# A nanobody against 4-hydroxy-tetrahydrodipicolinate reductase

A tyrosine flanked by two aspartates marks one edge of this site on 4-hydroxy-tetrahydrodipicolinate reductase from Lactobacillaceae, an enzyme of lysine biosynthesis. The site continues across a glycine-containing turn and its adjoining helix to a loop rich in charged residues.

Target sequence: MIKAIVSGFTGSMGQKVLAMINGESDLQLVGAFNPIIKSLDPADYDLDDSVKVFNDLSQIDIAADIWIDFSIPSAVFENTKFAIEHGIRPVIGTSGMSEEQVSELKELADSKKVGGIIASNFGVSAVLMMKFAQVAAKYFDHSEVLEFHHEDKLDAPSGTAMNTAKLIHEVQGKDQESNPNEQDKIGARGGDYHGIKIHAVRLPGFVADEEVIFGGQGETLTIKQSTTDRASFMKGVRIAISEVMKRDELIIGLEKII

Starting nanobody (VHH): QVQLVESGGGLVQPGGSLRLSCVDSRSFLSENVSNWYRQAPGKERELVAALFISGHPEYADSVKGRFTISRDNAKNTVYLQMRDLKPEDTAVYYCNLLDDDPSYPSPWGQGTQVTVSS

Computed backbone of the complex, before any changes:
């Protein structure tokens, strides 16, 4: 029985984690944490009476195996540090940590021999798309990335699209060549990462889609994933839970374990 | 895009009541924490009430016992029932849906003015 604390349990992703835990016979919710709540009564959150609810890290006095975090950027570093310091394996889906913060947590996890994962995307299809793109990048010198998100997404490119471009570039080991005579009058050629164009679509009807198009002489290859419901991320979270139980270091990215 | 439309404000005497409404055209109310905020002239925006996905409400101490937050998922509407209004409740009131993905924050609407004059 793997004992779990869920941080950010009142939010939409946190609620999906709770439902996933409830559907798994080898997972047990033992704690729920959110610093902004006032009530610590589990019944107020439709939680079993055996679950302990917290709003202050310093009050967490229960034993747990895993810390699942879908909270906010301003809290995630301290939450993860707390988990590792207490021997609780973090499964982190919250973004916003700096490279320096992540490096500090990796060192702490190494010294404590505590397995964990920080992932920007728990979608199995997105991770597989990135892995297949790495394979394709060995055989094609030209590619472009298209990502499609709901119109409310404020940043571009998406983290997943930027990571896809980085992974392609790492495999190729060189910048993609561009046509020096190209005229891009209104920015239609998108963003540019070492010659890899990244295009961001923002429209109602999308949740999170991405495709990578590789071009060669006489052929193209398209690798596409589509996410229509964020509940699909729970499969990736479940895989991550099993993997961190077997590890003694902090892993960055779900692609390292699929 | 998210379009949160606040309504129901107005001028009221101390001790009076108002019910504010916030309509969300995208039907995300049941999947998100619903919040009411207020901002008085020259002050910071402050959280007034939160309605968690479970239906559990929480309130700022200054309004507890006087304000009630609720939602009607069939109408895609969250309400703030305000009773026993005081001059210090004078503010522009905003609703907001807190999504735990910072890439999709709910934008602030124009709000609805509540004025409690003595």
């Amino acid at each position: 029985m793997i004992k779990a604390i869920v941080s950010g349990f009142t939010g939409s992703m946190g609620q999906k984690v709770l439902a996933m835990i409830n559907g798994e016979s080898d997972l047990q919710l033992v704690g729920a944490f959110n610093p902004i709540i006032k009530s610590l009564d589990p019944a107020d959150y439709d939680l079993d009476d055996s679950v302990k609810v917290f709003n202050d890290l310093s009050q967490i006095d229960i034993a747990a195996d895993i810390w699942i975090d879908f909270s906010i950027p301003s809290a995630v570093f301290e939450n993860t540090k707390f988990a590792i310091e207490h021997g609780i394996r973090p499964v982190i889906g919250t973004s916003g940590m700096s490279e320096e913060q992540v490096s500090e947590l990796k060192e702490l996890a190494d010294s404590k021999k505590v397995g964990g994962i920080i992932a920007s995307n728990f979608g199995v299809s997105a991770v597989l798309m990135m892995k297949f793109a790495q394979v394709a990048a060995k055989y094609f010198d030209h590619s472009e990335v298209l990502e499609f998100h709901h119109e409310d997404k404020l940043d571009a490119p998406s983290g997943t699209a930027m990571n896809t471009a980085k992974l392609i570039h790492e495999v190729q080991g060189k910048d993609q060549e561009s046509n020096p005579n190209e005229q891009d009058k209104i920015g239609a050629r998108g963003g540019d990462y070492h010659g890899i164009k990244i295009h961001a679509v923002r429209l109602p009807g999308f949740v999170a889609d991405e495709e990578v198009i590789f071009g060669g002489q006489g052929e193209t290859l398209t690798i596409k994933q589509s996410t229509t419901d964020r509940a699909s991320f729970m499969k990736g979270v479940r895989i991550a839970i099993s993997e961190v139980m077997k590890r003694d270091e902090l892993i960055i990215g779900l692609e390292k374990i699929i | 895009q998210v379009q949160l439309v606040e309504s129901g404000g107005g001028l009221v005497q101390p001790g009076g009541s108002l019910r504010l409404s916030c309509v969300d055209s995208r039907s995300f109310l049941s999947e998100n924490v619903s919040n009411w905020y207020r901002q008085a002239p020259g002050k910071e925006r402050e959280l007034v009430a939160a309605l968690f996905i479970s239906g559990h409400p929480e309130y700022a101490d200054s309004v507890k016992g006087r304000f009630t937050i609720s939602r009607d998922n069939a109408k895609n509407t969250v309400y703030l029932q305000m009773r026993d209004l005081k001059p210090e409740d004078t503010a522009v009131y905003y609703c907001n849906l807190l999504d735990d993905d910072p890439s999709y924050p709910s934008p602030w609407g124009q709000g609805t003015q509540v004025t409690v004059s003595s």

All structures and effects on binding are computational judgments, drawn from how the modelled interface is rated, and none is measured. Residues are numbered sequentially along each chain, without an antibody numbering scheme.

At the start, the binder's CDR2 lies against target Tyr45, while its CDR3 reaches from target Gly11 to Leu154. Each step makes one or two replacements in the binder and is compared with the incumbent, the best design so far.

## CDR2 and the Tyr45 patch

Taken on its own, Ser54→Thr appears to disfavor binding strongly in the prediction. Ser54 in CDR2 hydrogen-bonds to the backbone of target Asp44 and rests against Tyr45, whereas the variant cannot be placed with confidence. A methyl branch so near the main chain may crowd this arrangement. The starting design remains the incumbent.

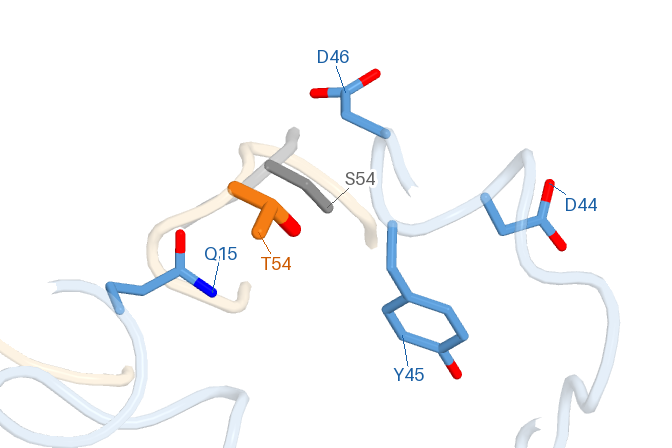
Ser54→Thr near target Gln15, Asp44, Tyr45 and Asp46, with the old side chain gray, the new one orange and target residues blue. Dashes in these pictures mark polar contacts in a single prediction; a bond that most other predictions lack is treated as absent in the text.

For binding to the target, Glu58→Tyr + Pro105→Arg is predicted to be beneficial. Glu58 in CDR2 touches target Ile37 and Lys38 and hydrogen-bonds to Tyr45 and the backbone of Lys38 and Ser39. Tyr58 instead lays its ring against Asp44 and Tyr45. In CDR3, Pro105 rests on target Leu154, while Arg105 only grazes it and Ile72.

The pose shifts, bringing binder Phe28 to target His150 and binder Glu31 to Lys16 and Asp229, while Ser54 leaves Asp44 and Tyr45. The gain cannot be divided between the replacements, and both are carried forward.

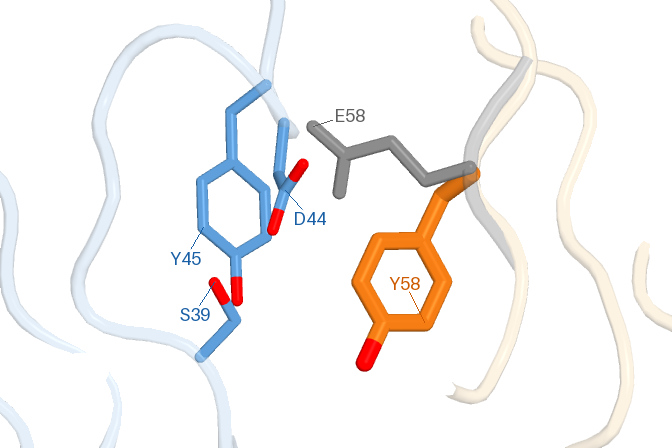
Glu58→Tyr beside target Ser39, Asp44 and Tyr45, with the old binder laid onto the new pose.

Against the incumbent, Phe28→Gly + Tyr58→Phe is computed to be worse. Gly28 in CDR1 gives up the contact with target His150, while Phe58 keeps those with Asp44 and Tyr45. The lost ring or a looser CDR1 could be responsible, but so could the missing hydroxyl at position 58. Neither replacement is kept.

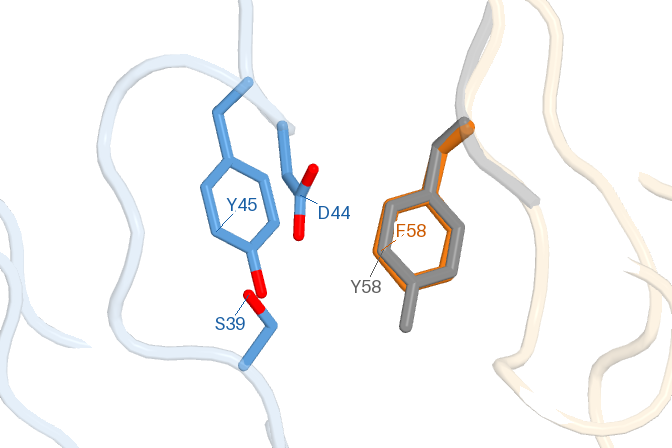
Tyr58→Phe beside target Ser39, Asp44 and Tyr45.

## CDR1 and CDR2, from Thr10 to Asp46

Applied to the incumbent, Val33→Asn disfavors predicted binding. Val33 in CDR1 lies against target Gly11. Asn33 keeps the main-chain hydrogen bond to Ser12 but trades the Gly11 contact for a bond to the Thr10 backbone, and binder Asn32 stops packing against Ser12. Nonpolar cover seems to suit the glycine better, so valine stays.

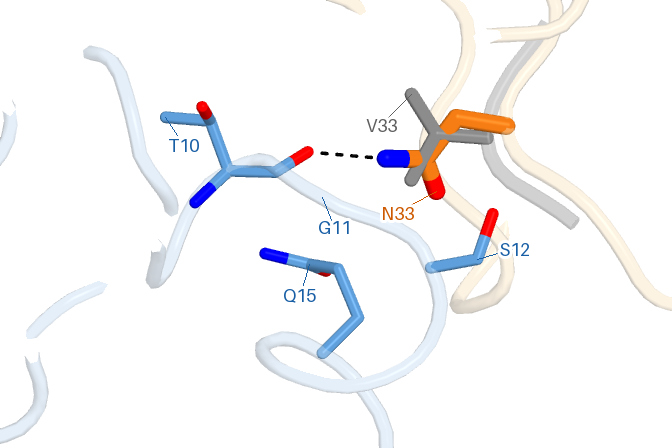
Val33→Asn near target Thr10, Gly11, Ser12 and Gln15.

On its own, His56→Arg appears highly unfavorable for modelled binding. His56 in CDR2 hydrogen-bonds to the backbone of target Asp44 and fits against Tyr45 and Asp46. Arginine might seem a match for the aspartates, yet it yields no reliable pose. The compact ring probably matters more here than positive charge, and it is retained.

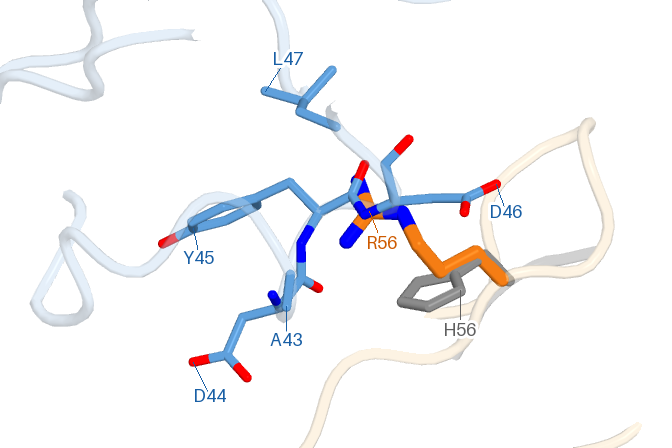
His56→Arg near target Asp44, Tyr45 and Asp46, with the variant laid onto the earlier pose.

For binding, Arg26→Glu + Phe52→Gly is predicted to be very harmful. Arg26 in CDR1 touches target His150 and forms a salt bridge with Asp152, while Phe52 in CDR2 contacts Thr10, Gln15 and Tyr45. The variant has no dependable placement. Either reversing the charge or removing the ring could explain this, and both are discarded.

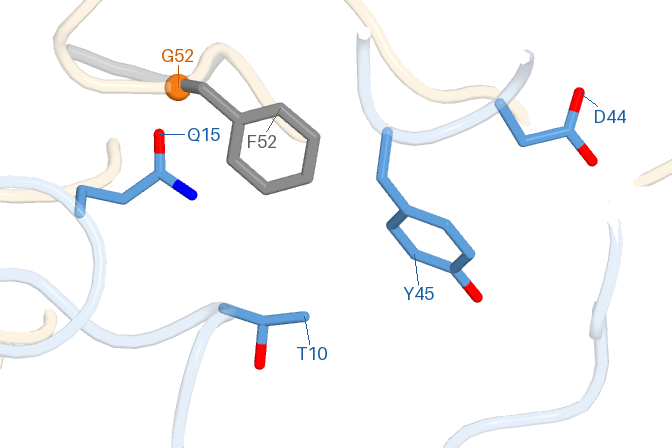
Phe52→Gly near target Thr10, Gln15 and Tyr45, with the variant laid onto the earlier pose.

Compared with the incumbent, Ser54→Tyr is computed to bind better. Since the pose shifted, Ser54 has merely brushed target Asp46, whereas Tyr54 reaches Gln15 and Ala19 on the helix. This new packing apparently outweighs the lost links from binder Glu31 to target Lys16 and from binder Asn32 to Ser12. Unlike the threonine tried in the original pose, tyrosine is long and unbranched at its first side-chain carbon. It joins the incumbent.

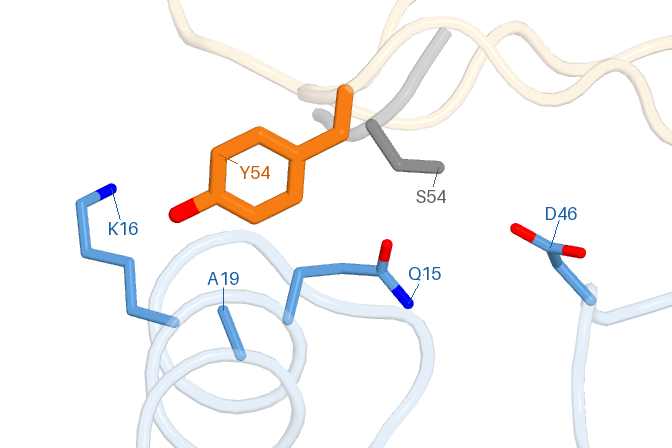
Ser54→Tyr among target Gln15, Lys16, Ala19 and Asp46.

## The CDR loops across the site

Applied to this incumbent, Tyr54→Trp + Asp100→Thr strongly disfavors predicted binding. Trp54 keeps the helix contacts and adds target Leu18. In CDR3, Asp100 touches Gly11 and hydrogen-bonds to the backbone of Ser12 and Met13, whereas Thr100 only leans against the latter two.

A carboxylate suits the free backbone amides at the start of a helix, so its removal is a plausible cause, although the larger ring may also contribute. New contacts from binder Arg26, Glu31 and Asn32 do not compensate, and the pair is dropped.

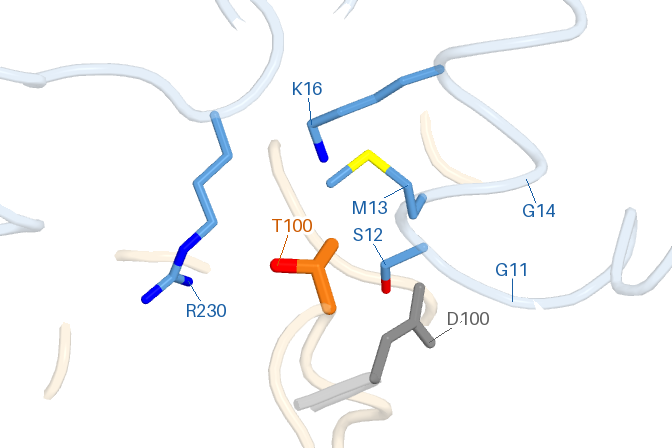
Asp100→Thr beside target Gly11, Ser12, Met13 and Gly14.

Taken alone, the reversion Arg105→Pro appears very unfavorable for predicted binding. Arg105 makes only glancing contact with target Leu154, yet restoring proline leaves the pose uncertain. The contacts do not explain this. Proline was accommodated in the starting pose, but its rigidity or lack of a backbone NH may not suit the present one. Arginine stays.

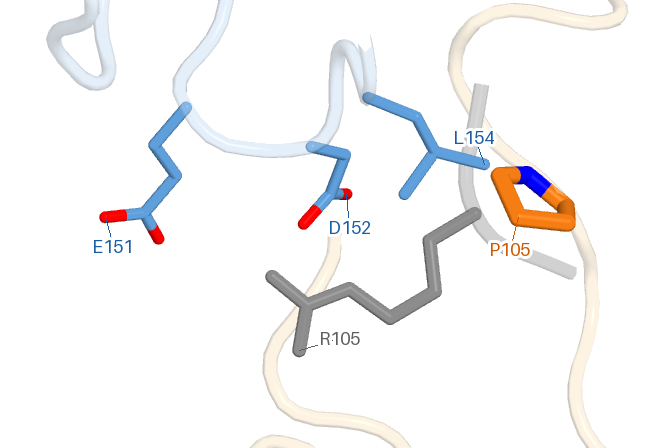
Arg105→Pro near target Glu151, Asp152 and Leu154, with the variant laid onto the earlier pose.

For binding to the target, Leu29→Ile is predicted to be inconsequential. Neither isomer makes a persistent target contact from this CDR1 position, and a new contact between binder Arg26 and target His150 brings no evident benefit. The incumbent keeps leucine.

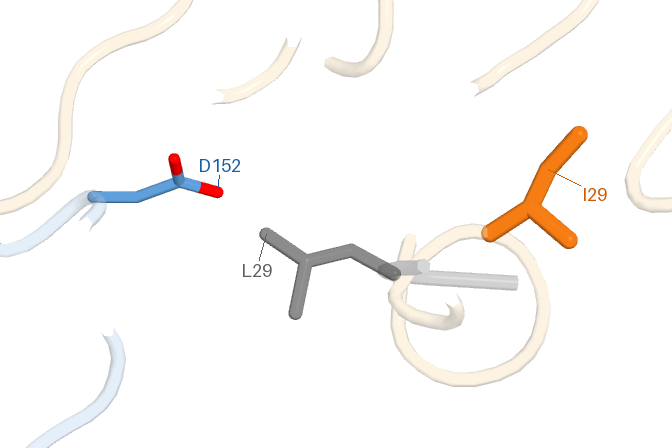
Leu29→Ile with target Asp152.

Relative to the incumbent, Phe52→Tyr + Tyr58→His is computed to be much worse. Tyr52 retains the contacts with target Thr10, Gln15 and Tyr45. His58 still touches Tyr45 but replaces packing against Asp44 with a hydrogen bond to its backbone. Binder His56 loses a bond to the Ala43 backbone, and binder Val33 gains one to Ser12. These modest changes do not readily explain so large a decline or show which replacement causes it. Neither is adopted.

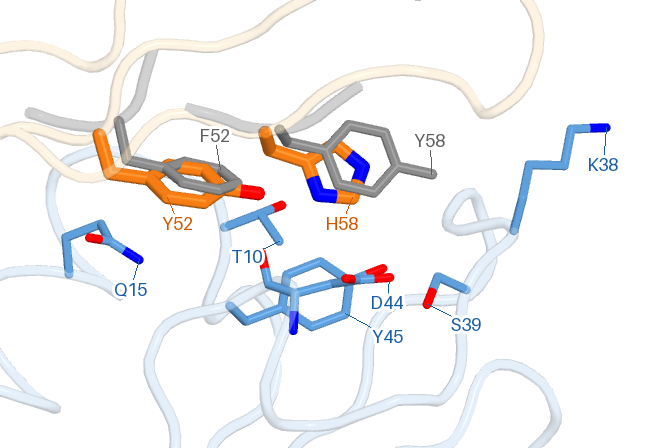
Phe52→Tyr + Tyr58→His near target Thr10, Gln15, Asp44 and Tyr45.

Introduced into the incumbent, Tyr104→His disfavors modelled binding. Tyr104 in CDR3 lies against target Asp152 and Lys153, while His104 leaves them and hydrogen-bonds to Arg230. Binder Ser103 also loses its bond to Lys153. The larger ring probably helps seat CDR3 on this loop, and it is retained.

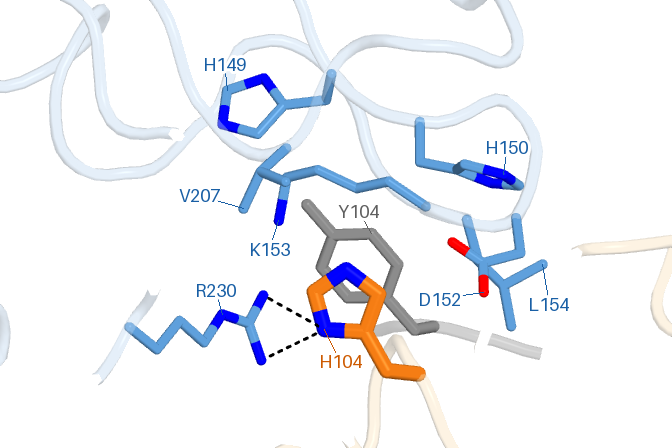
Tyr104→His near target Asp152, Lys153 and Arg230.

Taken together, Tyr58→Glu + Arg105→Pro appears to disfavor predicted binding heavily. Restoring both starting residues removes the ring from target Asp44 and Tyr45, and no trustworthy pose emerges. Proline alone has the same effect, so this step says little about position 58. The incumbent stands.

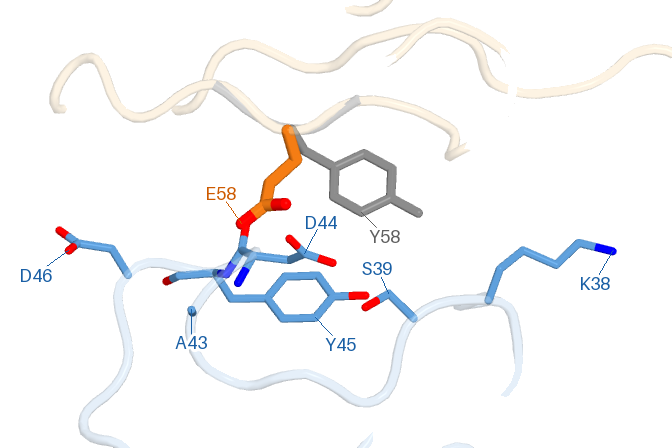
Tyr58→Glu near target Lys38, Ser39, Asp44 and Tyr45, with the variant laid onto the earlier pose.

## Gly11 and the charged side of the site

For binding, Leu98→Phe is predicted to be beneficial. Leu98 in CDR3 has no lasting target contact, but Phe98 reaches Gly11, where the absence of a side chain plausibly lets a flat ring approach the backbone. Binder Glu31 also gains salt bridges to target Lys16 and Arg230. Binder His56 exchanges its bond to the Ala43 backbone for one to that of Asp46, and binder Asp100 loses packing against Ser12. Phe98 is carried forward.

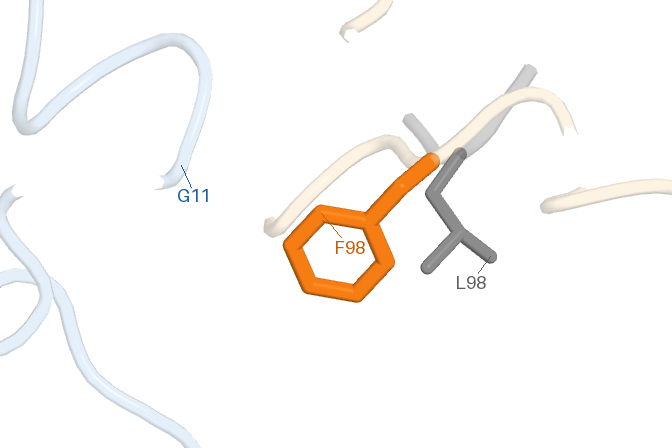
Leu98→Phe beside target Gly11.

Against the new incumbent, Val33→Thr + Ser103→Glu is computed to be far worse. Like the earlier asparagine, Thr33 leaves target Gly11 for a hydrogen bond to the Thr10 backbone. Ser103 in CDR3 hydrogen-bonds to target Lys153 and pairs main chain to main chain with Leu154. Glu103 forms a salt bridge with Lys153, but loses that pairing and sits near Asp155, which may repel it. The bridge from binder Glu31 to Arg230 also disappears. Either replacement could be costly, and neither is kept.

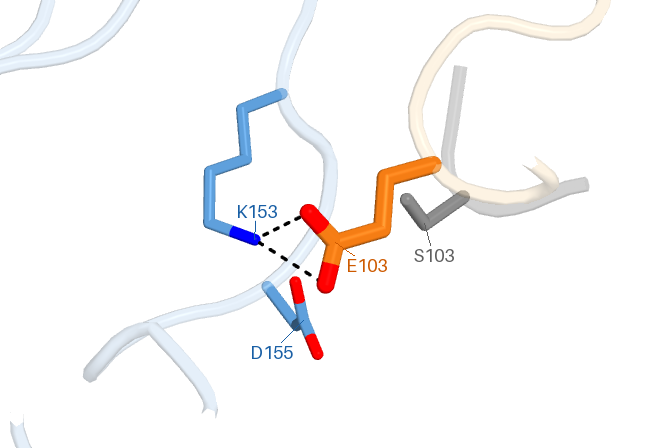
Ser103→Glu beside target Lys153 and Asp155.

Applied to the incumbent, Glu31→Arg strongly disfavors predicted binding. Glu31 in CDR1 bridges target Lys16 and Arg230, despite lying close to Asp229. With arginine, the binder has no well-defined placement. Repulsion from the basic residues presumably outweighs any attraction to the aspartate, so glutamate stays.

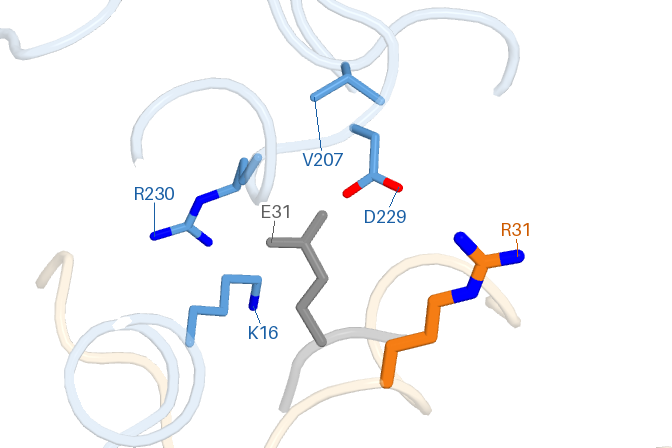
Glu31→Arg near target Lys16, Asp229 and Arg230, with the variant laid onto the earlier pose.

Taken on its own, Ser103→Val appears to disfavor binding in the model. Val103 touches target Asp152 and Lys153 but loses the hydrogen bonds to Lys153 and Leu154. Both salt bridges of binder Glu31 also go, as does a bond from binder Asp100 to Ser12. Together with the glutamate variant, this suggests that a small polar residue fits best. Serine is retained.

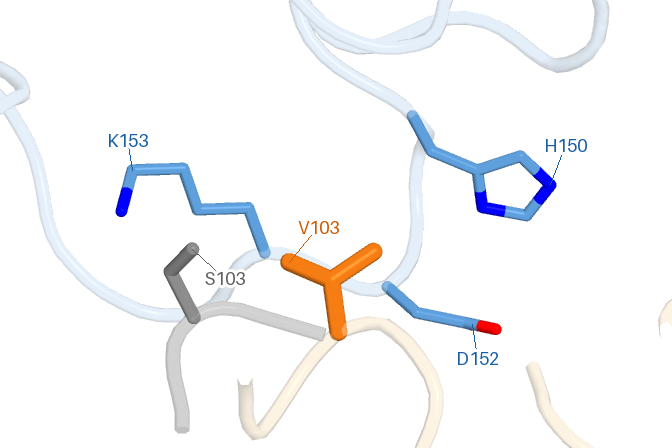
Ser103→Val near target His150, Asp152 and Lys153, with the old binder laid onto the new pose.

## The assembled interface

The best design overall carries Ser54→Tyr + Glu58→Tyr + Leu98→Phe + Pro105→Arg. Its interface is modelled with confidence, and its predicted binding is far better than that of the start. In this model, binder Arg105 forms a salt bridge and a main-chain hydrogen bond with target Asp152, which may account for its importance.

Final sequence: QVQLVESGGGLVQPGGSLRLSCVDSRSFLSENVSNWYRQAPGKERELVAALFIYGHPYYADSVKGRFTISRDNAKNTVYLQMRDLKPEDTAVYYCNLFDDDPSYRSPWGQGTQVTVSS

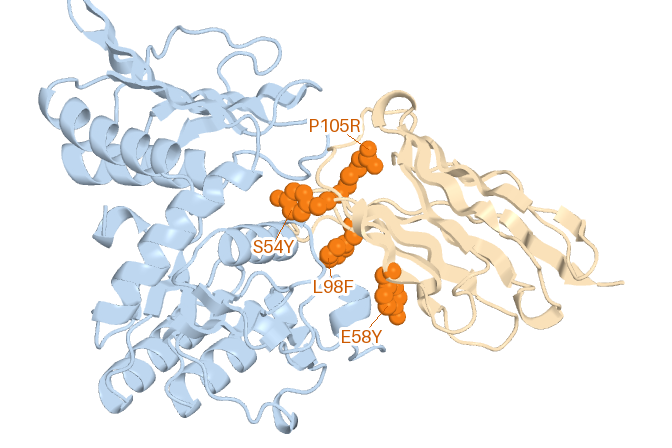
The whole final complex, with the target pale blue, the binder pale orange and side chains that differ from the start as orange spheres.

## What the predictions favor

The predictions favor rings in CDR2: binder Tyr54 against target Gln15 and Ala19, and His56 against the Asp44–Asp46 stretch. Binder Phe52 and Tyr58 complete the cover of target Tyr45, although neither is tested alone. Target Gly11 is best met by nonpolar side chains, here Val33 and Phe98.

Acidic groups are favored at binder position 31, between target Lys16 and Arg230, and probably at position 100, facing the backbone of Ser12 and Met13. Along target Asp152–Leu154, the preferred binder residues are a small hydrogen-bonding Ser103, a large aromatic Tyr104 and Arg105.

The models argue against arginine at binder positions 31 and 56, proline at 105 in the shifted pose, threonine at 54 in the original pose, and polar side chains at 33. A new hydrogen bond or salt bridge is no assurance of better predicted binding when it displaces close packing or main-chain pairing.